Minibinder mutations against an Alphaproteobacteria STAS/SEC14 domain-containing protein

The target was a STAS/SEC14 domain-containing protein from Alphaproteobacteria.

Target sequence: MVAKVKFDPSMGAVVTCSELAVTRDSMRETIRLITSELAANDCRRLFVDMSSAQIQVSTHEMTFVLDQLLNATHGDLRLALVINAAGKPQGEYASDYLSAEAVEVEIFTCPDQARLWIVAA

Starting minibinder: MTVEELLAQVGLSERIKREILEAWRYAEKMTGSKDPAIRRHVAKRFRFTMDFLIRQGKEELGEEGEEFAEKLKELVDELEAKLRQ

All structures and changes in binding described here were predicted by computation rather than measured.

Given H41K+T49Q, both in helix 3, the design was expected to bind better than the starting minibinder, and it became the parent. Binder T49 had packed against target T59 and hydrogen-bonded to T63 and Y93. The longer Q49 instead hydrogen-bonded to T59 and lay against H60 and Y93, while binder F52 gained contact with target E92. K41 gave up the histidine's hydrogen bond to target D67. The glutamine's reach seemed the likelier source of the gain, though neither mutation was tried alone.

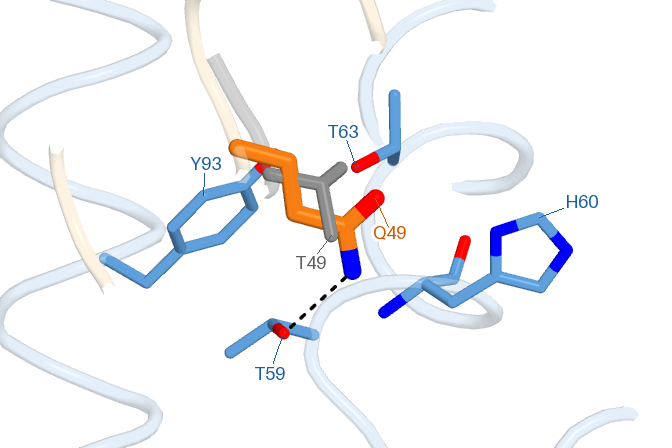
T49Q with target T59, H60, T63 and Y93, showing the old side chain in gray, the new one in orange and target residues in blue. Throughout, dashed lines are the polar contacts of just the one model drawn; some don't hold up in repeat predictions, and the text doesn't count them.

For R15E+V42A, the prediction was essentially unchanged binding, and the parent was kept. Binder R15 in helix 2 had only grazed target P89, E15 made no lasting contact, and position 42 in helix 3 made none with either residue. Binder Q49 shifted from target Y93 to T63, while binder F48 and F52 lost their packing on target Y93 and E92, respectively. These changes may have balanced out.

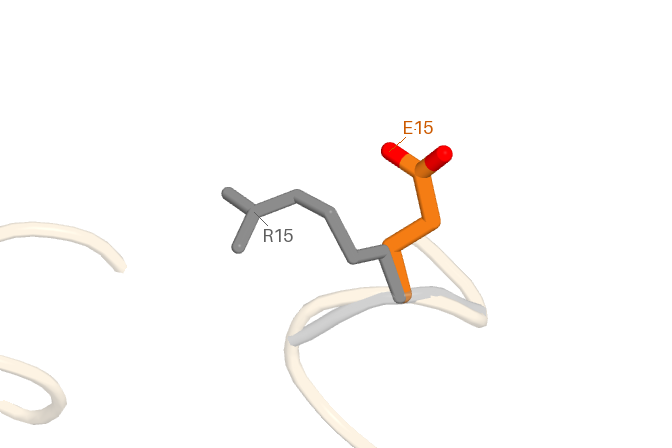
R15E, with the parent laid onto the new pose.

With E22Q+F48R, predicted binding fell sharply. In helix 2, Q22 kept the hydrogen bond to target S58 and the packing on H60, while removing a negative charge near target E61. In helix 3, F48 had lain across target Y93, D96, Y97 and A100, whereas R48 touched Y97 and formed a salt bridge with E101. The new charge pair apparently could not replace the ring's broad packing.

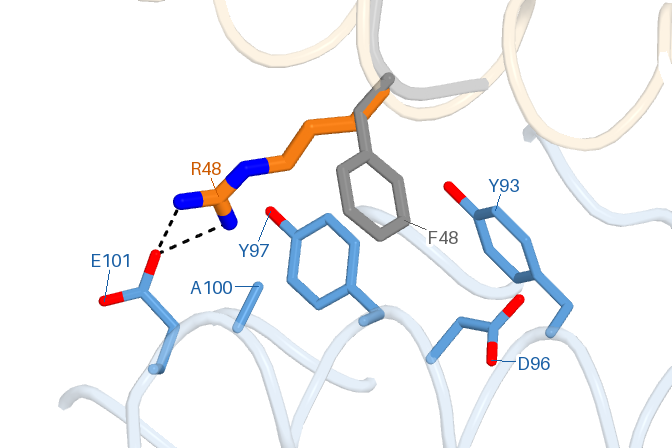
F48R with target Y93, D96, Y97, A100 and E101.

Given P36S+L72M, the design was expected to bind about as well as the parent, which stayed in place. Binder positions 36 in helix 3 and 72 in helix 4 had no stable contact with the target before or after, consistent with a neutral result.

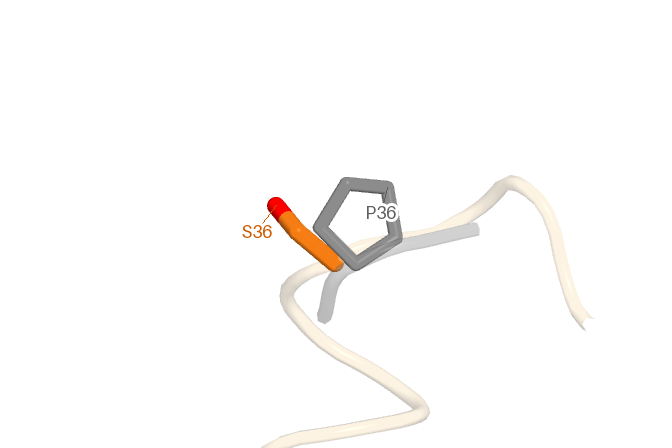
P36S in the binder.

The predicted call on E19D+K41L was enhanced binding, and this design became the parent. D19 in helix 2 did what the longer glutamate had done, packing on target S58 and T59 and hydrogen-bonding to the backbone and side chain of T59. Neither residue at binder position 41 engaged the target, and binder Q49 lost its packing on target Y93. The contacts did not explain the gain.

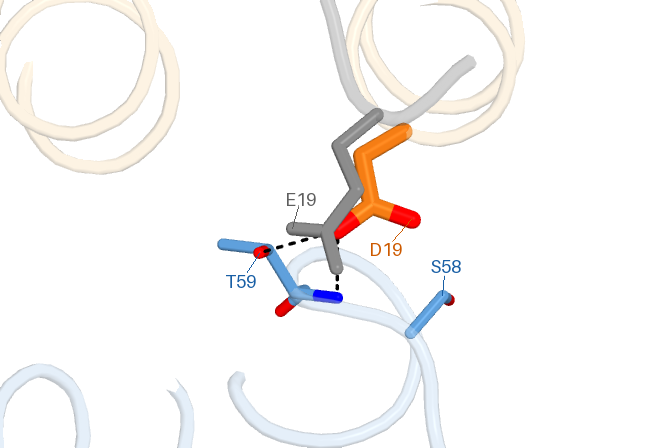
E19D with target S58 and T59.

Modelled binding went far down with Q49R+F52R. In the parent's helix 3, Q49 touched target T59 and hydrogen-bonded to H60, while F52 rested on target E92 and Y93. The mutant could not be placed reliably, so its contacts were unknown. Long, positive side chains one turn apart may have repelled each other and suited this partly aromatic surface poorly.

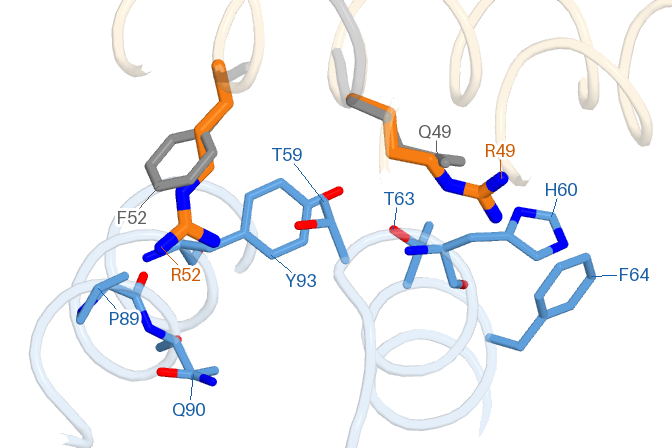
Q49R+F52R laid onto the parent's pose, with target T59, H60, T63, F64, P89, Q90 and Y93.

Given D19A+F48R, the design was expected to fall far short of the parent in binding. No trustworthy pose emerged. Alanine lacks the carboxylate with which binder D19 had accepted hydrogen bonds from target T59, and arginine again displaced the ring that covered target Y93, D96, Y97 and A100. Either loss could have contributed.

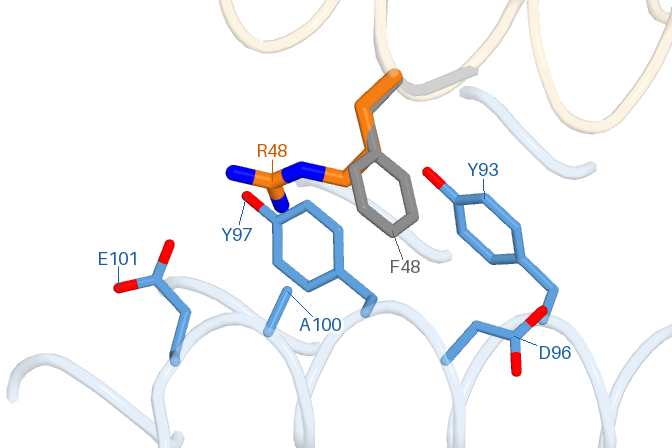
F48R laid onto the parent's pose, with target Y93, D96, Y97, A100 and E101.

For F48V+R55H, the prediction was greatly reduced binding. The small V48 reached only target Y97, and H55, further along helix 3, lost the arginine's salt bridge to target D96. Binder D19 also lost its hydrogen bonds to target T59 and its packing on S58. New contacts from binder R45 to target Y97, and from binder Q49 to target T59 and Y93, did not compensate. Position 48 seemed to need size as well as hydrophobicity, though the lost salt bridge could also have mattered.

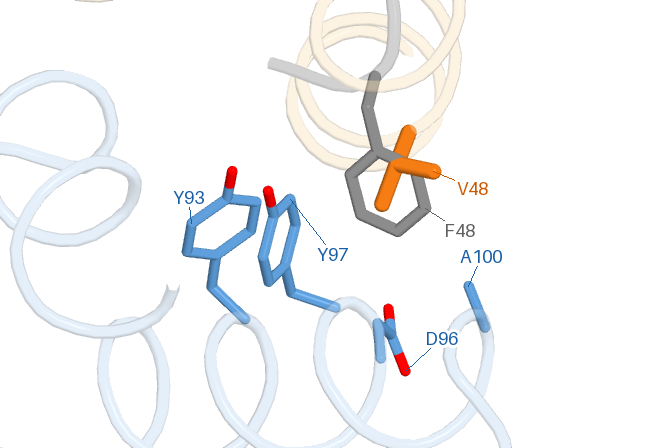
F48V with target Y93, D96, Y97 and A100.

With R15M+Y26L, both in helix 2, computed binding dropped steeply. In the parent, R15 lay against target P89, and Y26 against target H60 and F64. The mutant's placement was uncertain. Leucine may have been a poor substitute for a flat ring against those aromatic side chains, but its effect could not be separated from that of R15M.

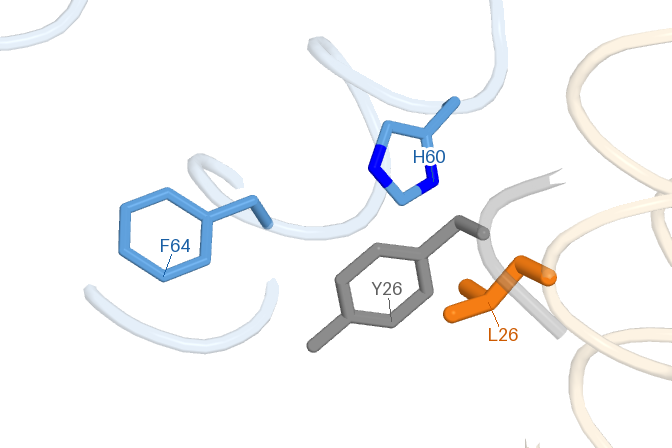
Y26L with target H60 and F64.

Given M50Q+K73R, the design was expected to surpass the parent in binding, and both mutations were carried forward. Binder positions 50 in helix 3 and 73 in helix 4 held no persistent target contact in either design. An indirect effect on the helical bundle was possible, but the contacts offered no explanation.

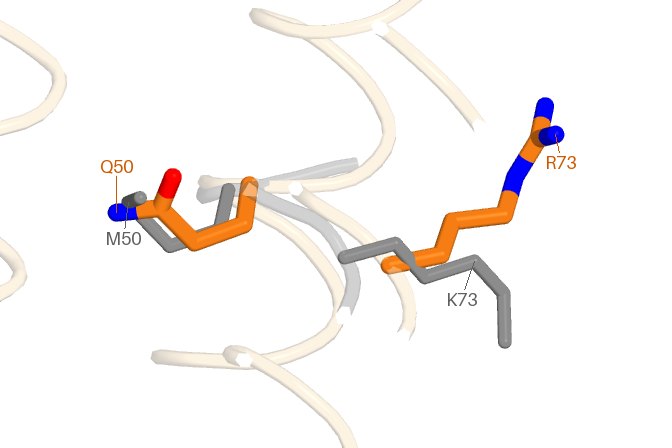
M50Q+K73R in the binder.

The predicted call on Y26T+R45V was much weaker binding. Binder R45 in helix 3 had packed on target T63 and formed a salt bridge with D67, while binder Y26 covered target H60 and F64. No dependable pose was found. Threonine and valine are short, beta-branched residues that favor helices less, so they probably cost reach and perhaps helix stability.

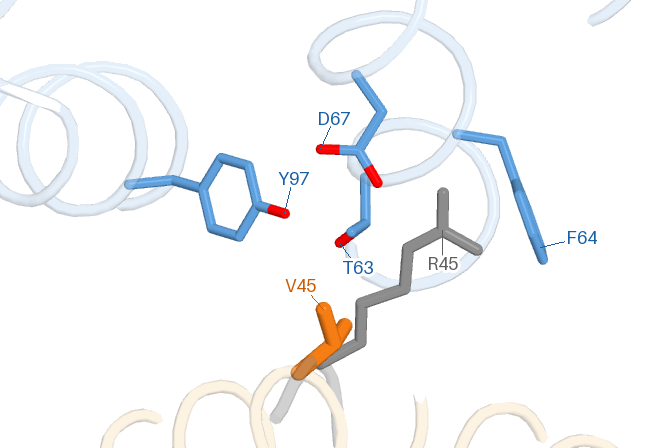
R45V with target T63, F64, D67 and Y97.

Predicted binding went down heavily with E22V+R45W, and the model could not settle on a pose. Valine could not supply binder E22's hydrogen bond to target S58, and tryptophan had no charge to pair with target D67. Bulk at binder position 45 did not appear to make up for the missing polar interactions.

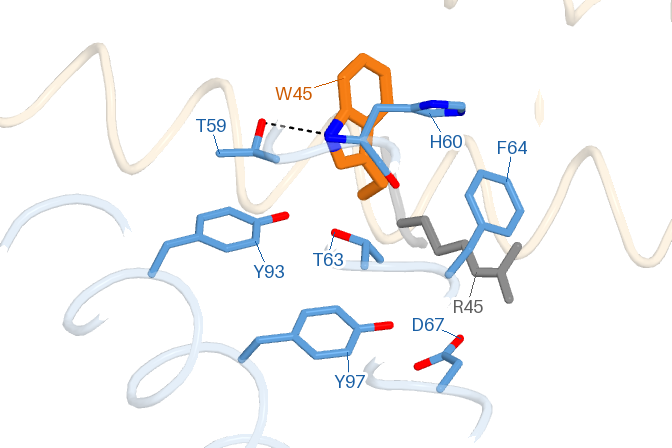
R45W with target T59, H60, T63, F64, D67, Y93 and Y97.

Given E22H+Y26Q, the design was expected to bind far less well than the parent. Both new side chains still touched target H60, but H22 lost the hydrogen bond to target S58 and Q26 lost the packing on target F64. Those losses apparently outweighed any relief from removing the negative charge beside target E61.

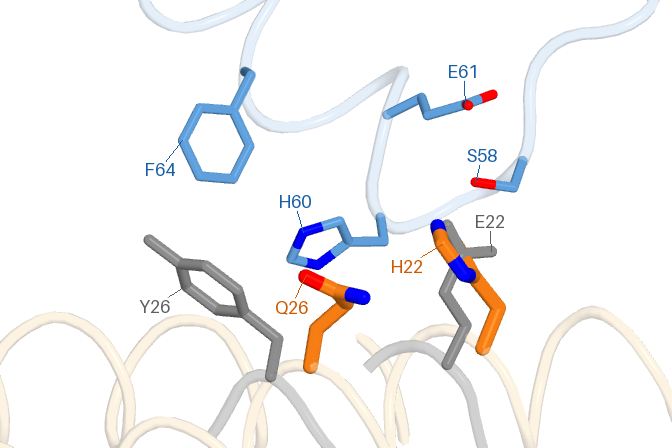
E22H+Y26Q with target S58, H60, E61 and F64.

For D19L+R45F, the prediction was a large loss of binding, with no reliable placement on the target. Both mutations put hydrophobic side chains where the parent had polar partners, target T59 for binder D19 and target D67 for binder R45. Leaving those partners unsatisfied was a plausible cause.

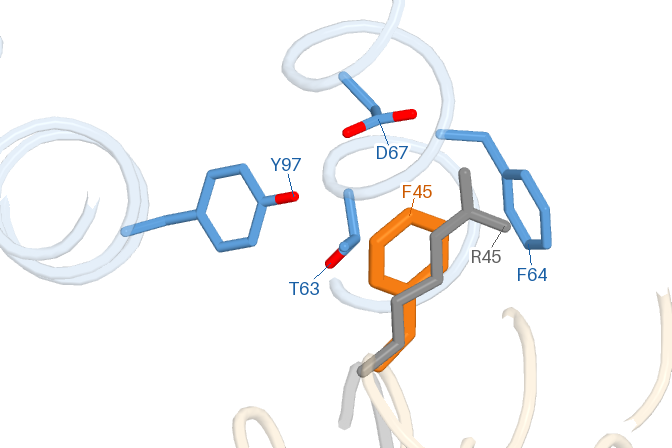
R45F with target T63, F64, D67 and Y97.

With E22T+R45P, modelled binding fell a long way. Binder T22 stayed against target H60 but no longer hydrogen-bonded to S58. Binder P45 only brushed target T63 and lost the salt bridge to D67. Proline, which lacks a backbone amide hydrogen, may also have strained helix 3. Added packing of binder Q49 on target H60 did not offset these changes.

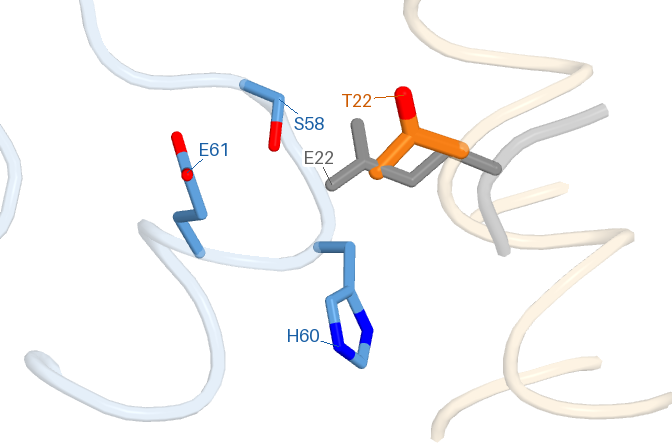
E22T with target S58, H60 and E61.

Given E22T+F48N, the design was expected to trail the parent in binding by a wide margin. Its pose was unresolved. Threonine at binder position 22 had already failed to keep the bond to target S58, and a small, polar asparagine was unlikely to cover the target surface from Y93 to A100 as binder F48 had.

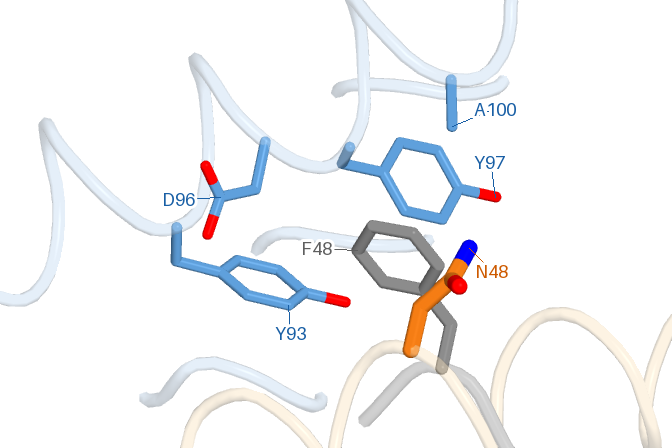
F48N with target Y93, D96, Y97 and A100.

The predicted call on F48H+F52Y was strongly reduced binding. Binder H48 retained only target Y97. Binder Y52 kept target Y93, exchanged E92 for T59 and P89, and hydrogen-bonded to the P89 backbone. Elsewhere, binder R45 and Q49 gained packing on target Y97 and T63, respectively, and binder D19 lost its packing on target T59. Since Y52 remained well engaged, the smaller, more polar ring at 48 was the likelier cause.

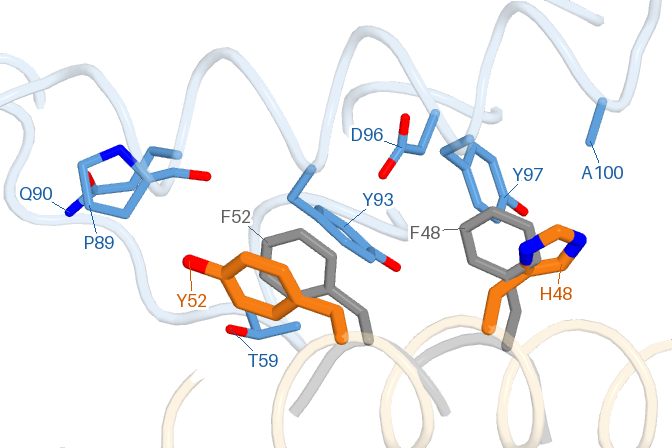
F48H+F52Y with target T59, P89, Q90, Y93, D96, Y97 and A100.

Computed binding declined sharply with R15Y+F52M, and the mutant's position on the target was unclear. A flexible methionine replaced the ring that had rested on target E92 and Y93, while a bulky tyrosine replaced the arginine beside target P89. Lost aromatic packing or a poor fit near P89 could have been responsible.

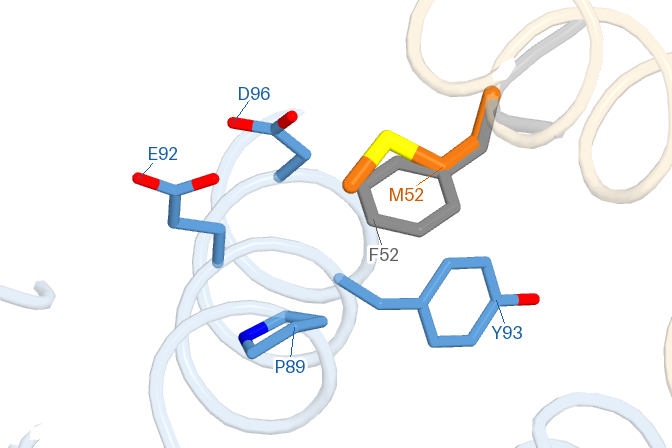
F52M with target P89, E92, Y93 and D96.

Given R45V+Q56M, the design was expected to bind much more weakly than the parent. It had no convincing pose. Binder Q56 in helix 3 had made only glancing contact with target P89, so the loss of binder R45's salt bridge to target D67 and its packing on T63 seemed the more probable reason.

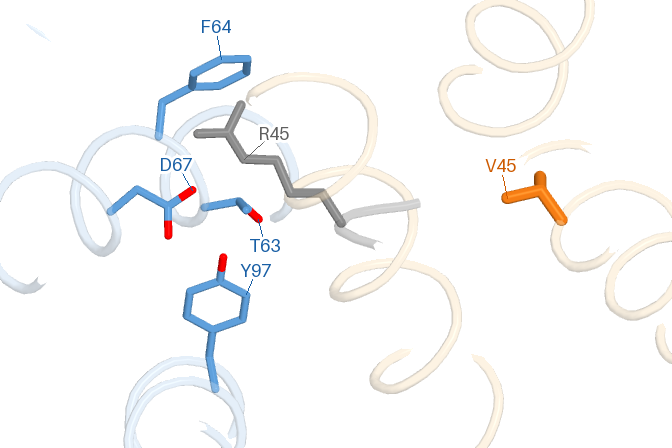
R45V laid onto the parent's pose, with target T63, F64, D67 and Y97.

The best design overall carried E19D+H41L+T49Q+M50Q+K73R and was predicted to bind far better than the starting minibinder, with a confidently modelled interface.

Final sequence: MTVEELLAQVGLSERIKRDILEAWRYAEKMTGSKDPAIRRLVAKRFRFQQDFLIRQGKEELGEEGEEFAEKLRELVDELEAKLRQ

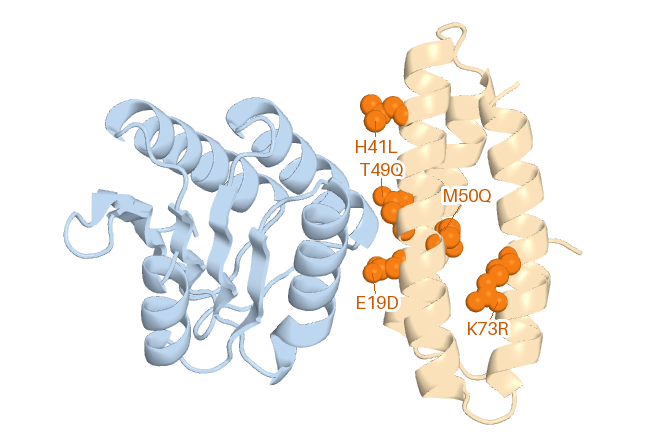
The final complex, with the target in pale blue, the binder in pale orange and side chains that differ from the start as orange spheres.

The predictions favored an interface carried by binder helices 2 and 3. On helix 2, this meant a carboxylate at 19 to accept hydrogen bonds from target T59, glutamate at 22 to reach target S58 despite nearby E61, and an aromatic ring at 26 against target H60 and F64. On helix 3, it meant a long, positive side chain at 45 for target D67, phenylalanine at 48 across target Y93, D96, Y97 and A100, glutamine at 49 near target T59 and T63, and phenylalanine at 52 on target E92 and Y93. Binder K44 and R55 added salt bridges to target E101 and D96, respectively, while binder R15 and L53 packed on target P89 and T59.

The predictions disfavored replacing the binder's aromatic rings at 26, 48 and 52 with smaller or more polar side chains, or removing the charges at 19 and 45. Every design that altered E22, Y26, R45, F48 or F52 was predicted to bind far worse, although mutations always came in pairs, so individual roles remained inferences. The predicted gains came from keeping those residues while adjusting the polar side chains at 19 and 49 and changing positions at or beyond the edge of the interface.